An arginine on a helix set a positive charge beside a row of strands rich in aromatic side chains. That was our site, on the DUF4189 domain-containing protein of Gordonia asplenii, and facing it was a 112-residue nanobody.

The target: MNLNIKRALTGGLLAMAASGAMLVPAQASAASNHWGAISYSPSTHAWGTAINFSSAGDARYVAKDKCGQSDCQVMTLNDNCGALVRNTSTNAFWWAYAPTRTAARAQAFEFAGWNPNTVLLTSTCVGD

The starting nanobody: EVQLVESGGGLVQAGGSLRLSCVASGIILRLSQIAWYRQPPGNERDWVATIEGEFTDYADSVKGRFTVSRDNAKNTLYLQMNSLEPEDTATYYCWDNQRHIWGQGTLVTVSS

Predicted structure:
């Protein structure tokens, strides 16, 4: 279930433990910019990315729009990182998401069998 | 080892309905990006639909007629096909879009 979290209210960062002054608390609710996406066209090898959206649907739409082809596929990011790789000899592609950039890249190359003809096309994280 | 096994194919008249199943082992479908493809006789495999978590996408030719769903307890993916047409005749495959693994396929024949 991918629930859109509404824009955060005051954050939980209270600046001073000893403050007697009235501080405006930062909005502490869940950050609203959790979503991203990577999109890729197998037929043309075009791709697009989107990050830091408040809605998964918007992130997916923007990534597909940047990819710009009728066969663009989408992989959704939720507070994580993604990587997209392609074998330059066969044009097969792989992608993965993981909590960190390094893990996402490693996982995508692992799915591709670490074939030496495989190159990273893009990698991105929500929060970049 | 990851395996995908399709079932539920058969002969159906135009306008009819059929539900295909894809049982997975070695992966957790809820955490995977899985797609349905189909291969009409004498043609290449065509993308039909994808499910990723709670997100679904469909090819234009099947929107409104086909629905993909998943039963997490059974680790099974479904393709509900309604308003079938003769051009839907094909072998239908499950595909793991991250690991690049195909199932064996299940044949659907739609008679006019």
């Amino acid at each position: 279930m991918n629930l859109n979290i509404k824009r955060a209210l005051t954050g939980g960062l209270l600046a001073m433990a000893a403050s007697g002054a009235m501080l405006v608390p930062a909005q502490a609710s869940a950050a609203s910019n959790h979503w991203g996406a990577i999109s890729y066209s197998p037929s043309t090898h075009a791709w697009g990315t989107a990050i830091n959206f408040s809605s998964a649907g918007d992130a997916r739409y923007v990534a597909k729009d940047k990819c710009g082809q009728s066969d663009c596929q989408v992989m959704t990011l939720n507070d994580n990182c993604g990587a997209l790789v392609r074998n330059t000899s066969t044009n097969a592609f792989w992608w993965a998401y993981a909590p960190t950039r390094t893990a996402a890249r490693a996982q995508a190359f692992e799915f591709a069998g670490w074939n030496p003809n495989t190159v990273l096309l893009t990698s991105t994280c929500v929060g970049d | 080892e990851v395996q995908l096994v399709e079932s539920g194919g058969g002969l159906v008249q135009a306008g009819g309905s059929l539900r295909l199943s894809c049982v997975a082992s070695g992966i957790i479908l809820r955490l995977s990006q899985i797609a349905w493809y189909r291969q009409p006789p004498g043609n290449e495999r065509d993308w039909v639909a994808t499910i990723e978590g709670e997100f679904t996408d469909y090819a234009d030719s099947v929107k409104g007629r086909f629905t993909v769903s998943r039963d997490n307890a059974k680790n099974t993916l479904y393709l509900q096909m309604n308003s079938l047409e003769p051009e839907d005749t094909a072998t239908y495959y499950c595909w793991d879009n991250q690991r690049h693994i195909w199932g064996q396929g299940t044949l659907v024949t739609v008679s006019s």

Every structure and effect here came from computational prediction of the interface, not from measurement. Numbering runs sequentially along each chain, without an antibody scheme.

The arginine was target R60. In the starting nanobody, our first working design, CDR2 gathered around it, while CDR1 and CDR3 met the strands.

## Mutant 1: E52M

Predicted affinity after E52M was sharply reduced. In CDR2, E52 had formed a salt bridge with target R60, hydrogen-bonded to T76 and rested against M75. Methionine cannot supply those polar contacts, which this version of the interface apparently needed. The mutant could not be placed reliably, and we kept the start.

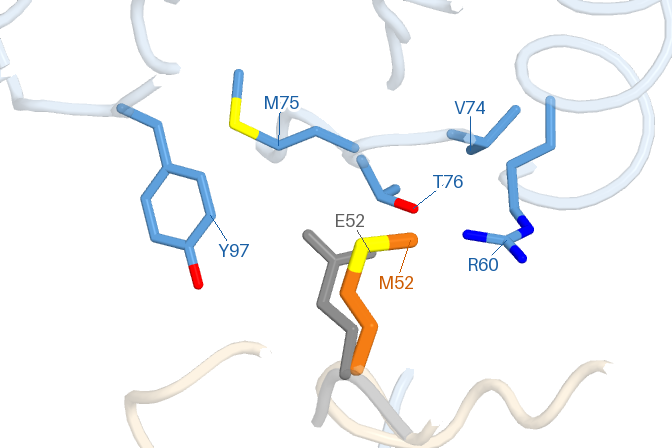
E52M overlaid on the earlier pose near target R60, M75 and T76, with the old side chain gray, the new one orange and target residues blue. Here and below, any dashes link polar atoms that lie close in one sampled model; some don't hold up in repeat predictions, and the text doesn't count them.

## Mutant 2: F55V, H100Q

Under F55V and H100Q, modelled binding was far worse. F55 in CDR2 had nestled against target W35, A56, R60 and T76, while H100 in CDR3 hydrogen-bonded to target W94 and the F93 backbone. Valine may have been too small to replace the ring, but the changes were not separated, and we dropped the pair.

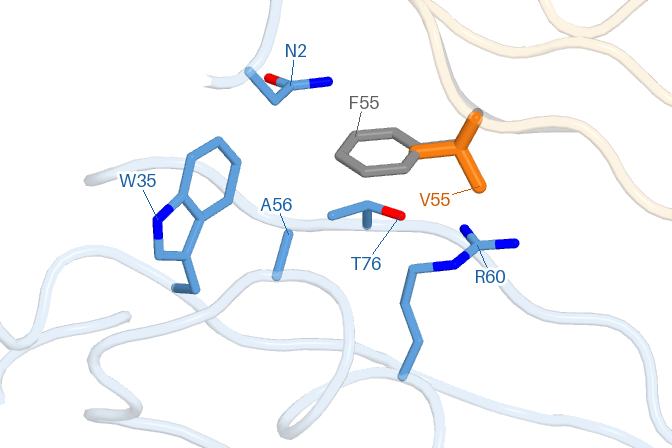
F55V on the earlier pose, near target W35, A56, R60 and T76.

## Mutant 3: D57T, N97D

Per the model, D57T with N97D greatly lowered affinity. Binder D57 had formed a salt bridge with target R60, and binder N97 a hydrogen bond with target Q73. Threonine lacks the charge, and aspartate lacks the amide's hydrogen-bond donor, so either could have hurt. Neither stayed.

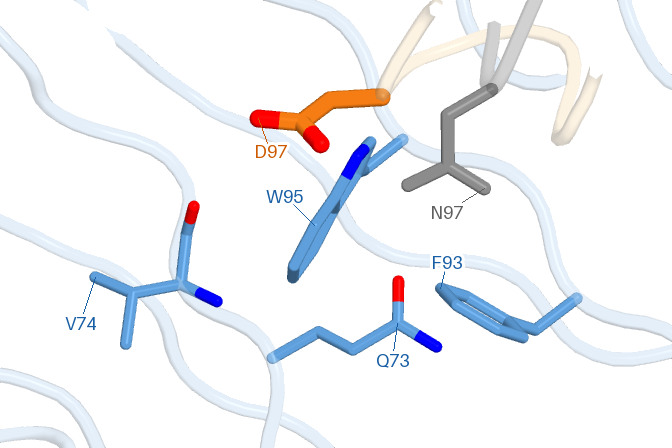
N97D beside target Q73, F93 and W95.

## Mutant 4: Q98R

Mutant Q98R behaved in the prediction as a badly compromised binder, and was discarded. Q98 in CDR3 had leaned on F111, in a target helix. A longer, charged side chain perhaps suited that hydrophobic spot poorly.

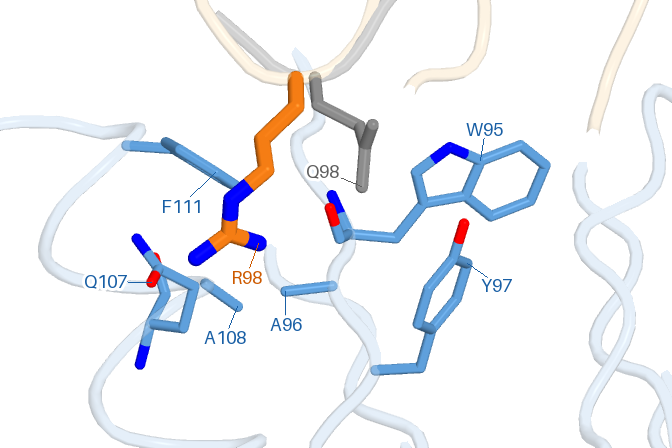
Q98R on the earlier pose, near target W95, Y97 and F111.

## Mutant 5: N97S

The modelled complex suggested that N97S greatly loosened binding relative to the working design. Serine is polar but shorter than asparagine, so it may have fallen short of target Q73. No dependable pose emerged to check that, and binder N97 stayed.

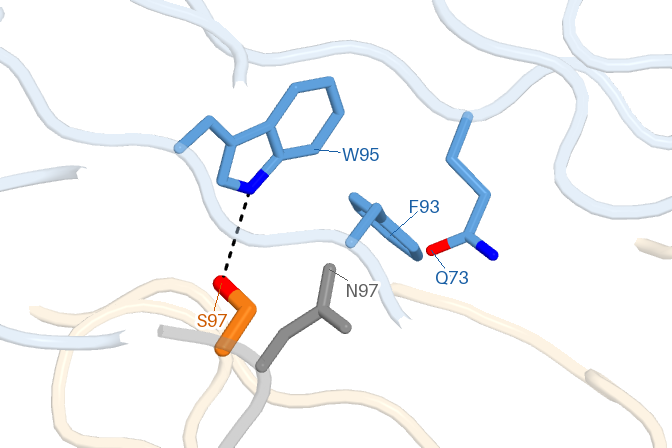
N97S beside target Q73, F93 and W95.

## Mutant 6: E54K, F55K, D57W

With E54K, F55K and D57W, the nanobody was predicted to hold the target far less firmly. Its E54 had no lasting contact, but its F55 and D57 both met target R60. Trading away two acids and adding two lysines plausibly repelled that arginine. We kept none of them.

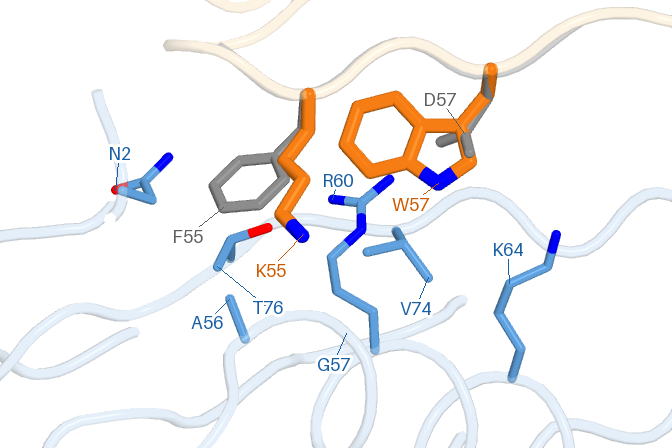
F55K and D57W on the earlier pose, near target R60, K64 and T76.

## Mutant 7: E54P, F55Y

Computed affinity after E54P and F55Y fell steeply, so both were dropped. Tyrosine kept the ring that had lain against target W35 and A56, but its hydroxyl may have fitted poorly. Equally, proline may have distorted CDR2.

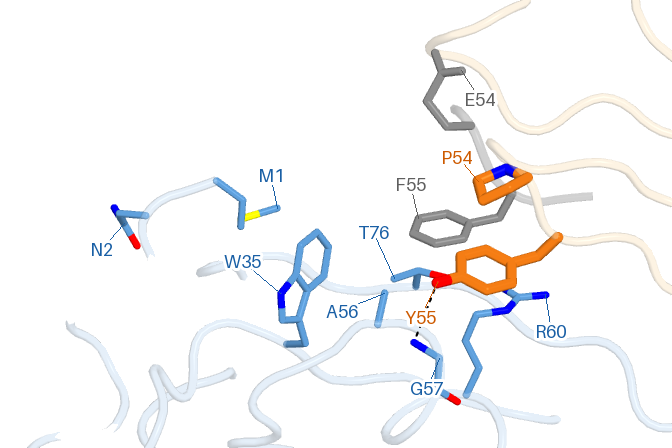
F55Y and E54P near target W35, A56, R60 and T76.

## Mutant 8: E54S, F55R

Under E54S and F55R, predicted binding was much worse, and the working design stood. Where the binder's phenylalanine had touched target R60, arginine offered a like charge, a plausible but unisolated cause.

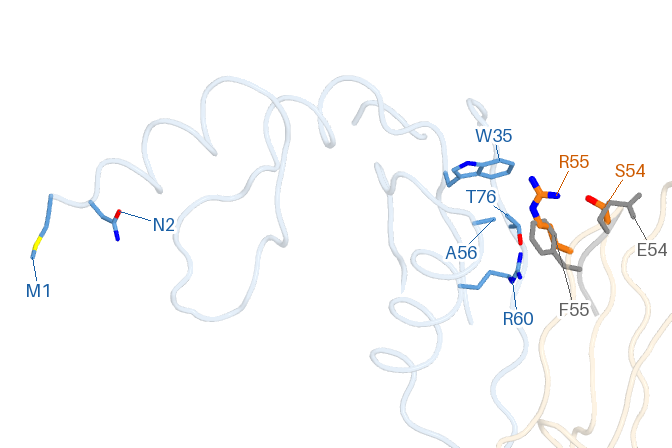
F55R and E54S near target W35, R60 and T76.

## Mutant 9: D57Y, N97S, R99K

According to the model, D57Y, N97S and R99K together cut affinity severely. The original residues had engaged target R60, Q73 and F111, respectively. Since N97S had been damaging alone, this rejected mutant told us little about the other two changes.

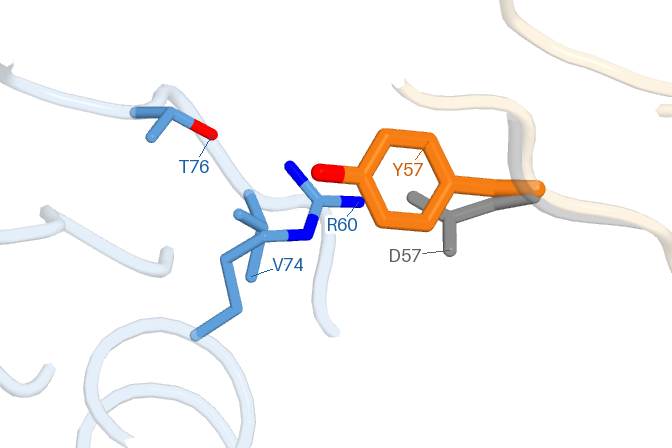
D57Y on the earlier pose, near target R60, V74 and T76.

## Mutant 10: Q33V, R99V

The mutant carrying Q33V and R99V was computed to be a much poorer binder. Q33 in CDR1 had hydrogen-bonded to target W95 and the V74 backbone, and binder R99 had lain against target F111. Valine lacks both polarity and reach, which may explain the loss. We kept neither change.

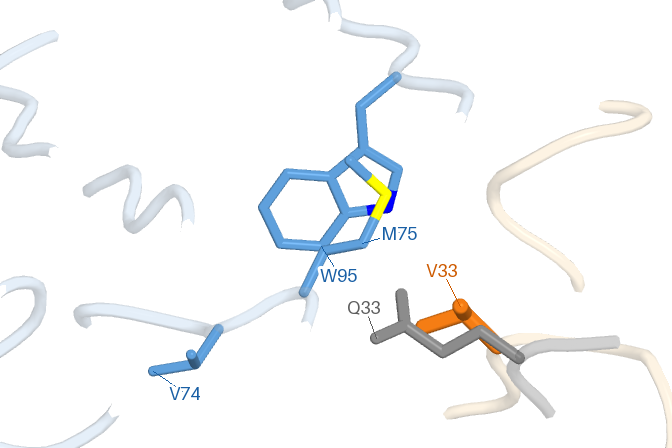
Q33V beside target V74, M75 and W95.

## Mutant 11: F55Y, Q98A, H100I

Modelling suggested that F55Y, Q98A and H100I loosened binding drastically. They altered the binder's partners for target R60, F111 and W94 all at once. Without a trustworthy pose we could not apportion blame, and the start remained the working design.

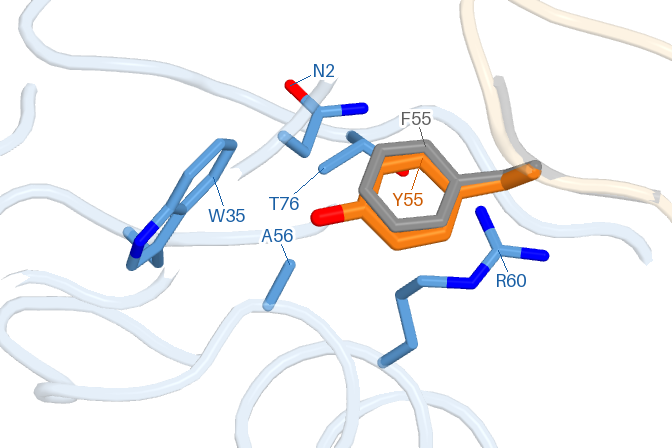
F55Y on the earlier pose, near target W35, A56, R60 and T76.

## Mutant 12: G53D, A59G, H100Q

With G53D, A59G and H100Q, the nanobody was predicted to hold the target more firmly. Its D53, like the glycine before, had no steady partner; its G59 now grazed target S70; and its Q100 stayed against target W94 without histidine's hydrogen bonds.

The pose also shifted. Framework Y37 gained a hydrogen bond to target Q73, and framework W47 settled against target D71 and Q73, while binder N97 and R99 let go of target Q73 and F111. The new seating may explain the gain, though no single change could claim it. All three entered the working design.

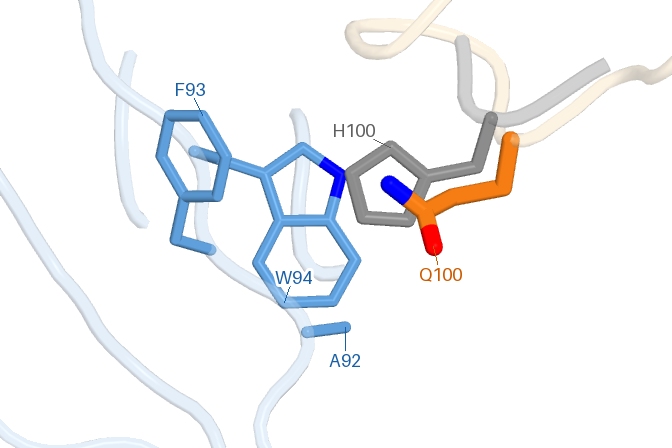
H100Q near target A92, F93 and W94, with the old binder laid onto the new pose.

## Mutant 13: Y58S, N97P

Expected affinity after Y58S and N97P was greatly reduced. Binder Y58 had brushed target K64, a contact serine lost. Binder N97 had by now been lying against target F93 and bonding to its backbone, whereas proline, which cannot donate a hydrogen bond, only skimmed target F111. The pose moved and shed packing on target M75, T76 and W95, probably adding to the cost. Both changes were dropped.

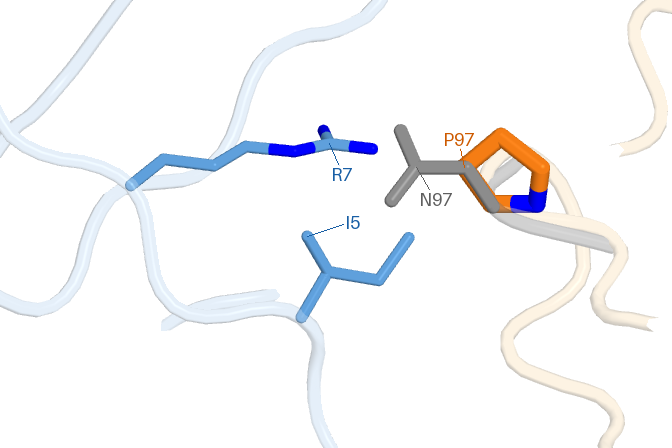
N97P near target I5 and R7, with the old binder laid onto the new pose.

## Mutant 14: Q98V

Under Q98V, modelled binding was better. Like glutamine, valine rested on target F111 and bonded through its own backbone to target W94. A compact hydrocarbon probably suited that aromatic surface better. Elsewhere, binder D53 and D57 gained hydrogen bonds to target Y97 and the V74 backbone, and binder Q33 traded its earlier contacts with target W95 for a bond to that residue's backbone. We carried Q98V forward.

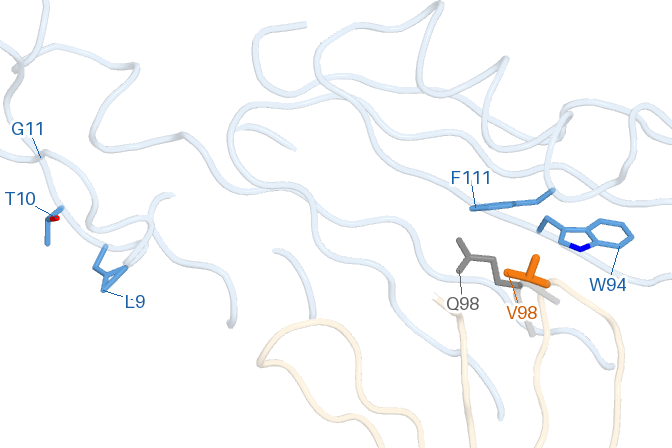
Q98V beside target W94 and F111.

## Mutant 15: R30I

Per the model, R30I lowered affinity. Neither side chain at this CDR1 position made steady contact with the target, so local contacts did not explain it. The new hydrogen bonds from binder D53 and D57 disappeared, suggesting an indirect effect. R30 stayed.

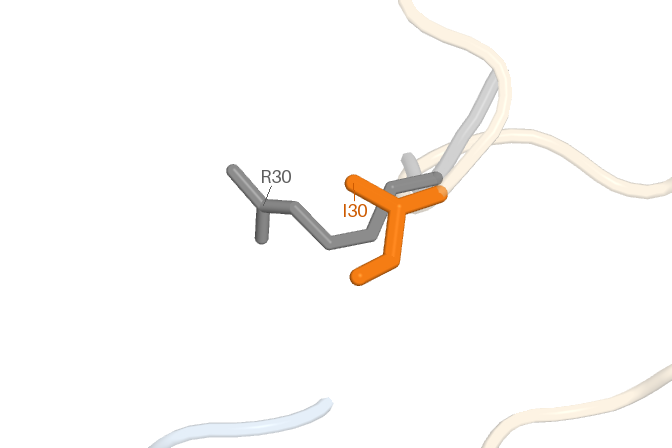
R30I, with no target residue close enough to draw.

## Mutant 16: E52M, T56V

The mutant with E52M and T56V behaved in the prediction as an improved binder, and we kept both. Binder position 52 gave up its polar bonds to target R60 and T76, stayed against M75, and now reached W95 and Y97, a hydrophobic patch well suited to methionine. Binder T56 had bonded through its backbone to target R60, which valine merely grazed. Binder Q33 and D53 gained packing on target W95 and Y97, although some hydrogen bonds elsewhere were lost.

Remember that E52M alone had fared very badly at the start. The shifted pose, the intervening changes or T56V may have made the difference.

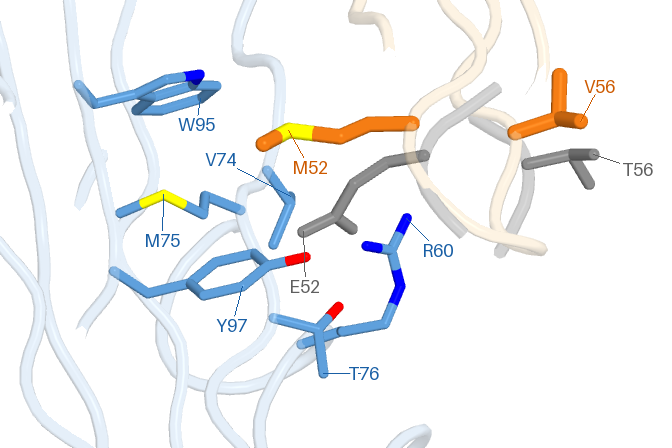
E52M and T56V near target R60, M75, W95 and Y97.

## What the predictions favored

That mutant was the best overall, predicted to bind far better than the start, and it carried E52M, G53D, T56V, A59G, Q98V and H100Q.

Its sequence: EVQLVESGGGLVQAGGSLRLSCVASGIILRLSQIAWYRQPPGNERDWVATIMDEFVDYGDSVKGRFTVSRDNAKNTLYLQMNSLEPEDTATYYCWDNVRQIWGQGTLVTVSS

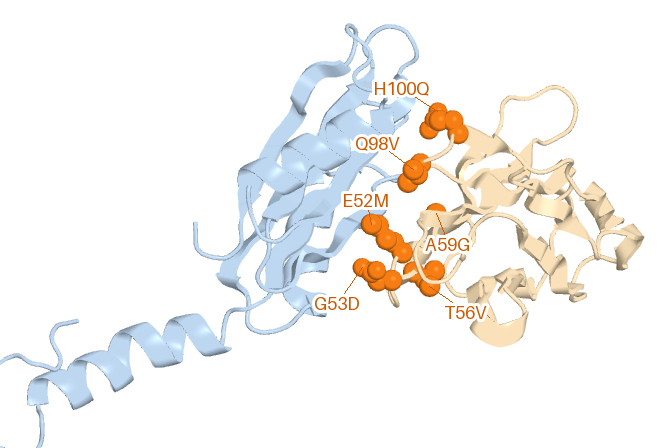
The whole final complex, with the target pale blue, the binder pale orange and side chains that differ from the start as orange spheres.

At the target's R60 helix, the predictions favored a phenylalanine at binder position 55 and an acid at 57, which finally paired with both target R60 and K64. Along the strands they favored hydrogen-bonding side chains: binder Q33, T50, D53 and N97 met target W95, Q73, Y97 and the F93 backbone, respectively. Packing completed the interface, with binder W47 on target D71 and Q73, binder Q100 on target W94, a small hydrophobic residue at 98 on target F111 and, in the final setting, binder M52 on target M75, W95 and Y97.

They disfavored arginine at binder position 98, serine at 97 and isoleucine at 30, each tested alone. With less certainty, because the changes came in groups, they argued against replacing binder Q33, F55 or D57, or bringing positive charge toward target R60.